Swapping side chains on a minibinder for SecY-interacting protein

The target was the SecY-interacting protein of Candidatus Schmidhempelia bombi.

Target sequence: MITTSSFFSWNVNCWLAYNATNKNLYKLNLIMNNLFSALSDVNRRYIDLWQQQQGTYPKSSAYVDIPSPCAISSTSTEVYWQPVATTPVNDLQRVEQLVGITIRPEIQALFGMQYAGDMWTTFQAITLCLIQAWNQDDFYRLEQNQIAHLQMLKKLKRQPSLFIATTQDDSRIITVNNVTGAVMLDDLITGEYQVLSDHLTQFLTQLNPIII

Starting binder, 66 residues: MREEDQELLREVIEELKKMTPEEIDELADELRRSPSDIDLIMLYAIALIRYRFRGRRRREEEEEEE

Folding the sequences together gives this model.
Amino acid sequence: MITTSSFFSWNVNCWLAYNATNKNLYKLNLIMNNLFSALSDVNRRYIDLWQQQQGTYPKSSAYVDIPSPCAISSTSTEVYWQPVATTPVNDLQRVEQLVGITIRPEIQALFGMQYAGDMWTTFQAITLCLIQAWNQDDFYRLEQNQIAHLQMLKKLKRQPSLFIATTQDDSRIITVNNVTGAVMLDDLITGEYQVLSDHLTQFLTQLNPIII
Amino acid sequence: MREEDQELLREVIEELKKMTPEEIDELADELRRSPSDIDLIMLYAIALIRYRFRGRRRREEEEEEE
């Protein structure tokens, strides 16, 4: 294992360089804002689809009685919801510190800039559910899930990636490779993968909402 | 992944599908306190299936409607 002192020094130097210059902060903000713009467009298209096909906001049976800023109204069996920007923005620093990596800014934006329910979409022929945090407690679970995923990848000597969507196949998930930024369809059992897009922001623009 | 670990992961996933979201959360909290290698595989399985079974407890109320 890389020693704690060697790893800590490297990460502190990277953090300082990343945060110490106006050029680096400008690039970080641009990447995060571009991602959030694409995510906001997914939100809009998802809500428009629900309005068009059902005459309502998105509804979920999974989140009944689970408080969230996203909840608009509820019945005993369903909650109607919309995405809501986080205030303040959540970050993945606890994941970074525990695992010992720096997570790409676009991934941080995907998870930290809004709360939302499940958003079902297709990418080409793949049906997928984009992972979002329902509320702050769910963001904590998201952190723990990403830590477990990253720790397993480290044990398996695979490149770090972050889990961003489920599919209809129990063994296949969609991830972002944290080294390359590529969006991948991973087979968790075999380790085989397929690159779906070179960029997370581009991936999001190509999603087509569906109602399941 | 070793074939042995793959089979364990599959078995754990199938058992987790039988549990409520609350039971899964309690298990995850317990496992995180001092994870062995087996506990890590279980936490990984939890991460994989958690978003398929998020939110609601089991459907006892709906079964009673019959």

Every structure and binding outcome here is a prediction, with no laboratory measurement behind it.

The first mutant of the binder, R10M + R32I + R56F, was predicted to be harmless but no improvement. In the first helix, M10 only grazed the target's I189, where arginine had rested, and in the second, I32 exchanged the target's Q144 for I147. The loop residue R56 had lacked a steady partner, whereas F56 lay against the target's W120, T166, T167 and Q168. Losses elsewhere, including the salt bridge from binder K17 to target D170, may have offset that gain. The starting design remained the running best.

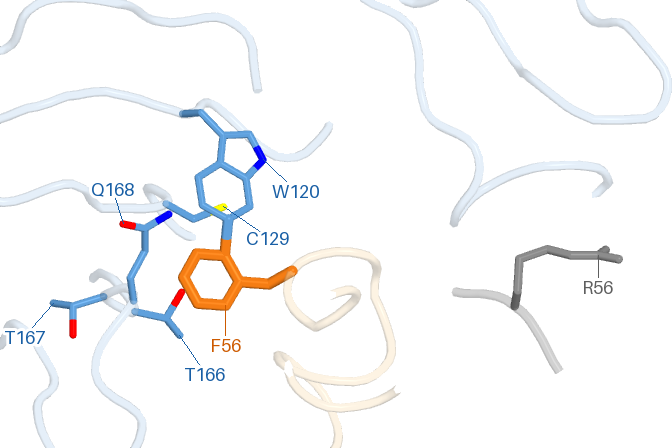
R56F near target W120, T166, T167 and Q168, with the old binder laid onto the new pose, the old side chain gray, the new one orange and target residues blue. Throughout, dashed lines are the polar contacts of just the one model drawn; the description keeps to bonds found in a majority of the models.

With R32K + A47R, predicted affinity fell. R32 had leaned on the target's Q144, and A47, in the third helix, on its N145. The mutant could not be placed reliably, so its contacts were unknown. Arginine may have been too bulky for a space that suited alanine, although the two swaps could not be separated.

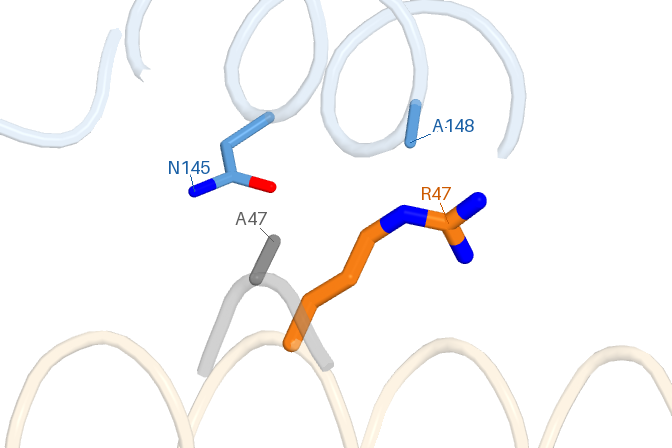
A47R beside target N145 and A148.

Q6R + Y44K was inferior by the score. Q6, in the first helix, had touched the target's I189 and hydrogen-bonded to its backbone, while Y44, in the third, had covered the target's H149 and M152. No dependable complex emerged. Replacing a broad ring with a flexible, charged chain plausibly spoiled the packing, though Q6R may have contributed.

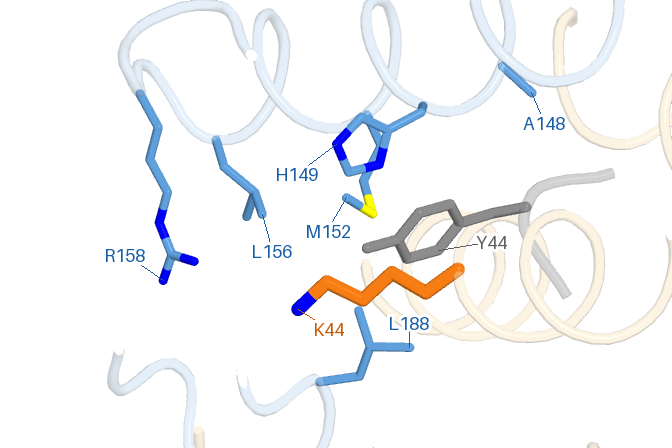
Y44K among target H149, M152, L156 and L188.

E7K + R50Q left predicted affinity about level, and the running best stood. Binder position 7 had no lasting partner in either form. In the third helix, Q50 kept arginine's contact with the target's R141 and its hydrogen bond to N145, while removing a positive charge from beside R141. That repulsion apparently cost little.

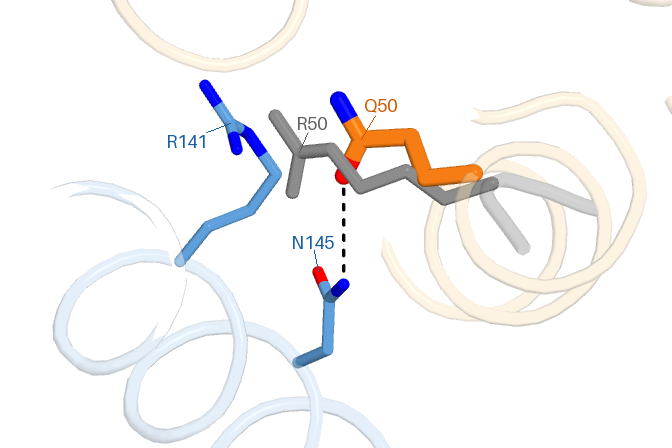
R50Q next to target R141 and N145.

M1F + Q6E + Y51P was predicted to be harmful. M1 had touched the target's L156 and Q6 its I189, while Y51 had sat against the target's I131 and hydrogen-bonded to N145. The new binding position was uncertain. Proline lacks the backbone hydrogen that a helix relies on, so disruption of the third helix at position 51 was a reasonable suspect.

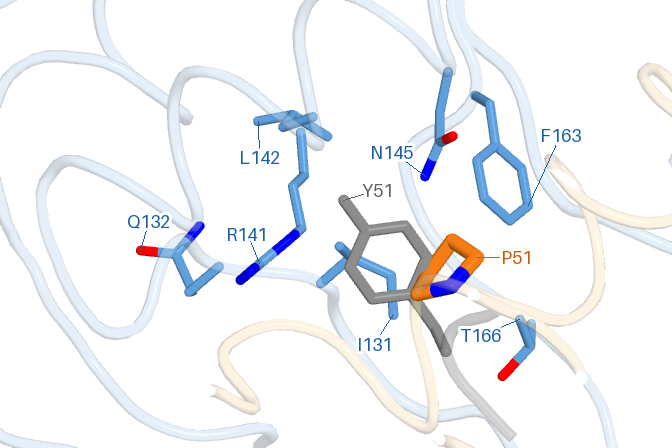
Y51P with target I131, N145 and F163.

Predicted affinity also fell for L40P + R52K, both in the third helix. L40 had rested on the target's Q151. R52 had formed a salt bridge with the target's D170 and hydrogen bonds to the backbone of T167 and D169. With no trustworthy model of the mutant complex, either a proline-distorted helix or lysine's shorter reach could have been responsible.

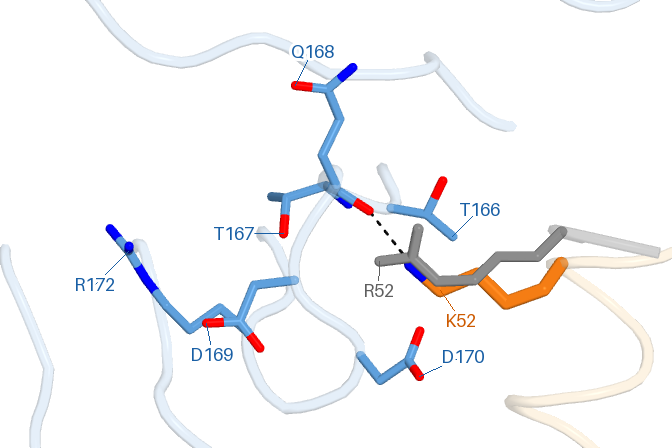
R52K alongside the target stretch from T166 to D170.

L48I + Y51W was superior by the score and became the running best. In the third helix, I48 kept leucine's contact with the target's L188 but let go of I173. W51 gave up tyrosine's hydrogen bond to the target's N145, yet still lay against I131 and N145 and now reached Q146 and F163. Binder R50 also settled against the target's N145. Broader packing in this partly hydrophobic patch may have outweighed the lost hydrogen bond, but neither swap was tested alone.

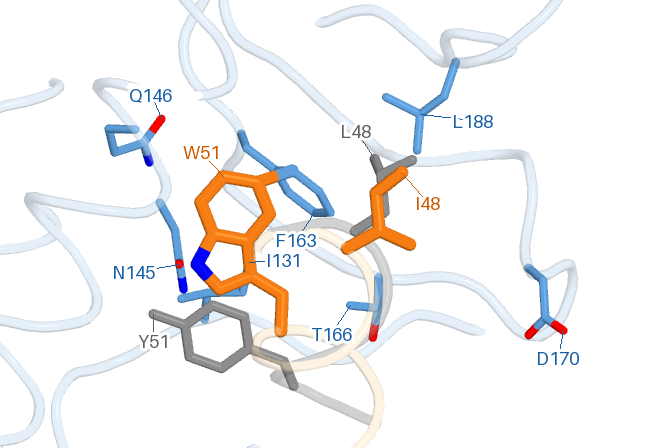
Y51W and L48I amid target I131, N145, Q146, F163 and L188.

Against that new running best, Q6K + R54K was predicted to be harmful. Q6 had touched the target's I189. R54, in the loop after the third helix, had made salt bridges to the target's D118 and D138 and hydrogen bonds to Y63 and the backbone of Q132. The mutant found no convincing position. Lysine keeps the charge but lacks arginine's flat fan of hydrogen-bond donors, so it may have been unable to hold that network together.

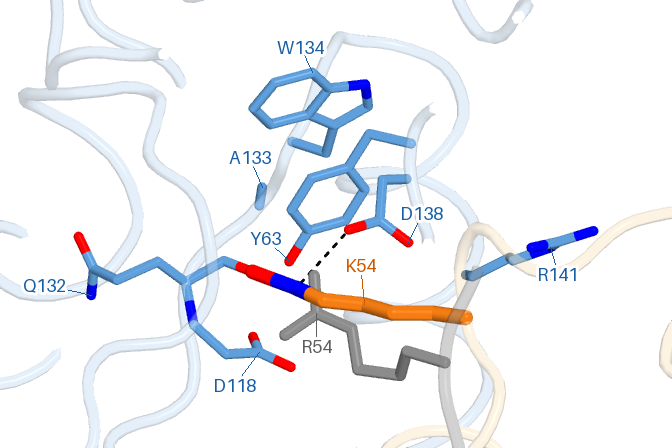
R54K surrounded by target Y63, D118, Q132 and D138.

For D37Y + W51F + E62N, predicted affinity fell sharply. D37, in the third helix, had paired with the target's K155, W51 had occupied the patch around the target's I131 and F163, and the loop residue E62 had no regular partner. The new contacts could not be established. Tyrosine cannot make the salt bridge, which offered one explanation, though the changed ring at position 51 could also have mattered.

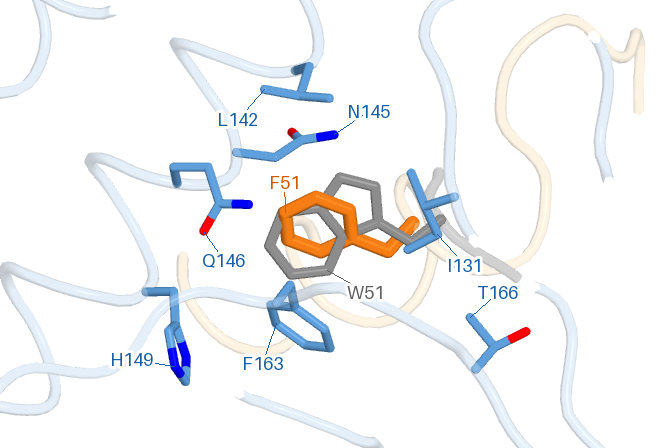
W51F near target I131, N145, Q146 and F163.

L40Q + Y44W came out about even by the score and was not carried forward. Q40 traded leucine's contact with the target's Q151 for a hydrogen bond to K155. W44 still covered the target's H149 and M152, added a hydrogen bond to H149 and extended to L156 and L188. Meanwhile, binder R32 lost its hydrogen bond to target Q144, and binder R52 came away from target Q168. These gains and losses may have cancelled.

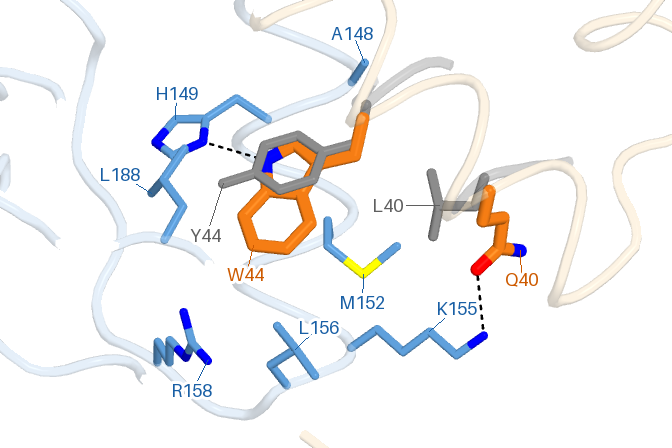
Y44W and L40Q with target H149, M152, K155, L156 and L188.

Q6I + D25Y was far inferior by the score. Q6 had lain on the target's I189, and D25, in the second helix, had formed a salt bridge with its R141. No reliable arrangement was found for the mutant. Losing the acid may have been costly because the target's R141 also sat near the binder's positive R50, but the effect of Q6I was not isolated.

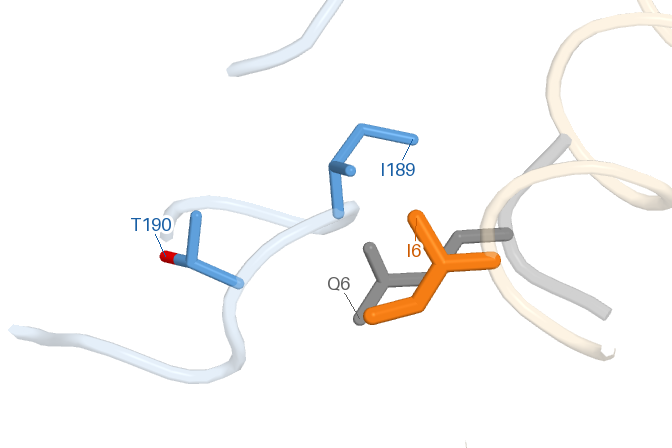
Q6I beside target I189 and T190.

With Q6K + Y44W + W51A, predicted affinity rose sharply, and all three swaps entered the running best. K6 stayed on the target's I189. W44 again hydrogen-bonded to the target's H149 and spread across M152, L156 and L188. A51 kept contact with the target's I131 and F163 while releasing N145 and Q146. Elsewhere, binder I13 met target D170 and binder R52 met target T166, while R52 lost backbone hydrogen bonds.

Y44W had brought no net gain alongside L40Q, so its company seemed to matter. Perhaps a large ring at position 44 fitted better once position 51, two turns along the same helix, was small. The presence of Q6K here also pointed toward R54K as the likelier problem in the earlier pair.

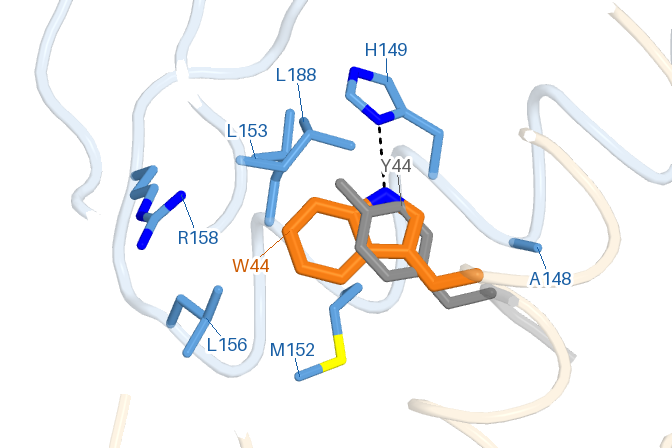
Y44W among target H149, M152, L153, L156 and L188.

L40F + G55V was predicted to be very harmful. L40 had only brushed the target, whereas F40 pressed against its Q151 and K155. The loop residue G55 had skimmed the target's A62, Y63 and I66, whereas V55 met W120. Other contacts were gained too, so the contacts did not explain the drop. One possibility was that valine restricted a loop that needed glycine's backbone freedom.

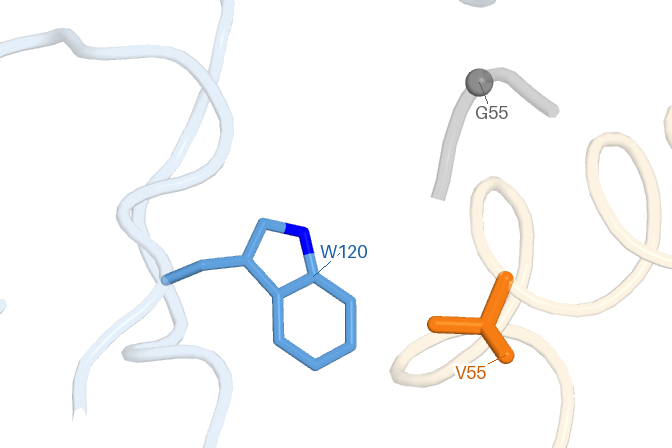
G55V and target W120, with the old binder laid onto the new pose.

Predicted affinity fell steeply with R32K + A47I. R32 had hydrogen-bonded to the target's Q144, A47 had nestled against its N145, and the mutant had no credible placement. Both enlargements of A47 had now fared badly, suggesting limited room. Both came with R32K, however, so lysine could not be cleared, even though isoleucine had been tolerated at position 32.

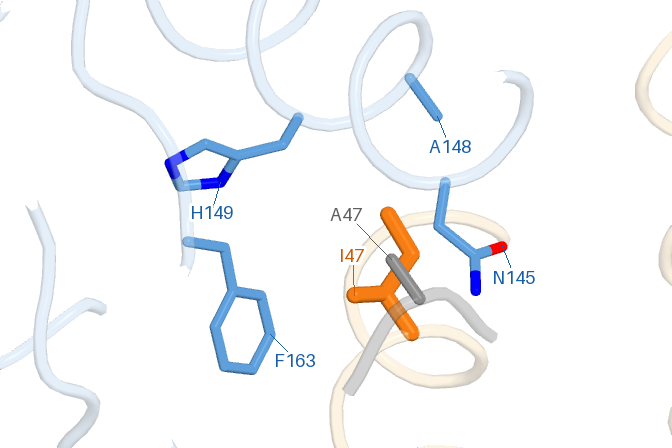
A47I near target N145, A148, H149 and F163.

L9F + R52K was predicted to be helpful, and the pair joined the running best. In the first helix, F9 turned leucine's glancing touch on the target's I189 into fuller packing. K52 preserved arginine's contact with the target's T166 and its salt bridge to D170, and hydrogen-bonded to the backbone of T167. Binder I48 also reached target F163. Better hydrophobic coverage may have helped, though the credit belonged to the pair. Since lysine was acceptable here, proline became the stronger suspect in L40P + R52K.

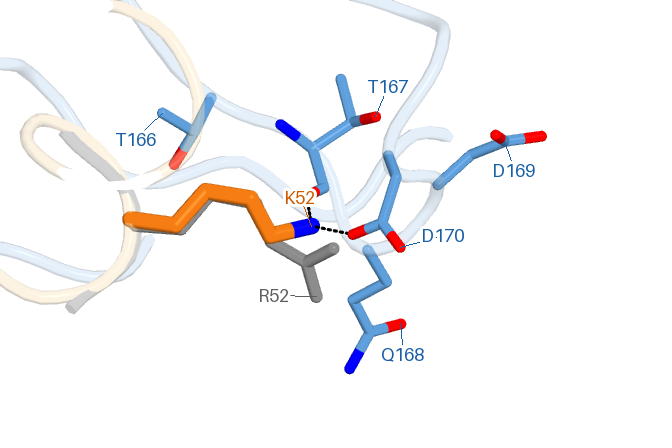
R52K next to target T166, T167 and D170.

D25N + K52E + E60R was far inferior by the score. N25 still touched the target's R141 but could not form the salt bridge. E52 lost the hydrogen bond to the target's T167 and put a negative charge beside D170, turning attraction into repulsion. Binder position 60, in a loop, had no stable partner either way, while binder R54 lost hydrogen bonds to the target's Y63 and A116. The broken charge pairs were the likeliest cause, and the swaps were discarded.

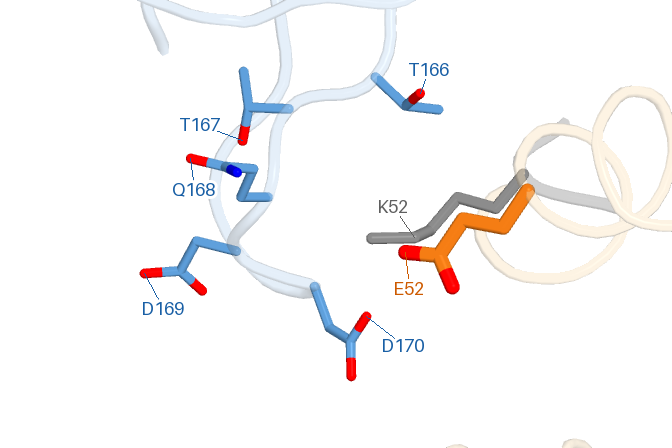
K52E beside target T166, T167, D169 and D170.

The best design overall was the one that emerged from L9F + R52K. It differed from the start by Q6K + L9F + Y44W + L48I + Y51A + R52K, was far superior to it by the score, and had a confidently modelled interface.

Final binder: MREEDKELFREVIEELKKMTPEEIDELADELRRSPSDIDLIMLWAIAIIRAKFRGRRRREEEEEEE

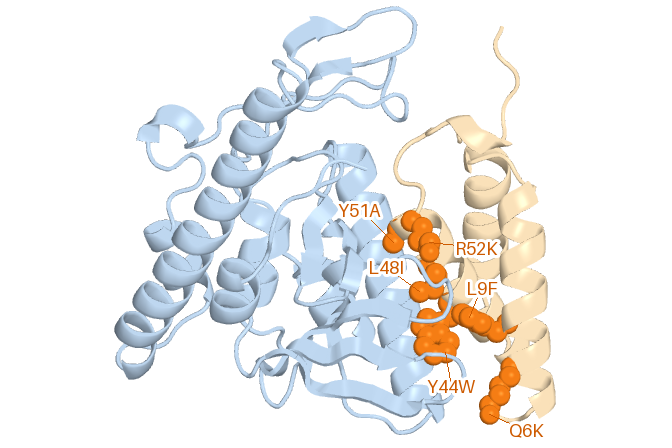
The whole final complex, with the target pale blue, the binder pale orange and the side chains that differ from the start as orange spheres.

For this target, the predictions favored an interface carried by the binder's third helix, with large and small side chains in particular places. The best combination put tryptophan at position 44 over the target's H149, M152, L156 and L188, and isoleucine at 48 against its F163 and L188. Alanine at 47 faced the target's N145, and alanine at 51 faced I131 and F163, although tryptophan also served at 51 when position 44 was tyrosine. From the first helix, K6, F9 and R10 gathered around the target's I189.

Around that core, the predictions favored complementary charges: binder acids at 25 and 37 for the target's R141 and K155, lysine or arginine at 52 for its D170, and arginine at 54 for its D118 and D138. Position 50 accepted arginine or glutamine as a hydrogen-bond partner for the target's N145. The disfavored mutants put proline in the third helix, bulk at 47, lysine at 44 or 54, or phenylalanine at 40 together with valine at 55, or they broke those charge pairs. Because the swaps always came in groups, each single-position preference remained an inference.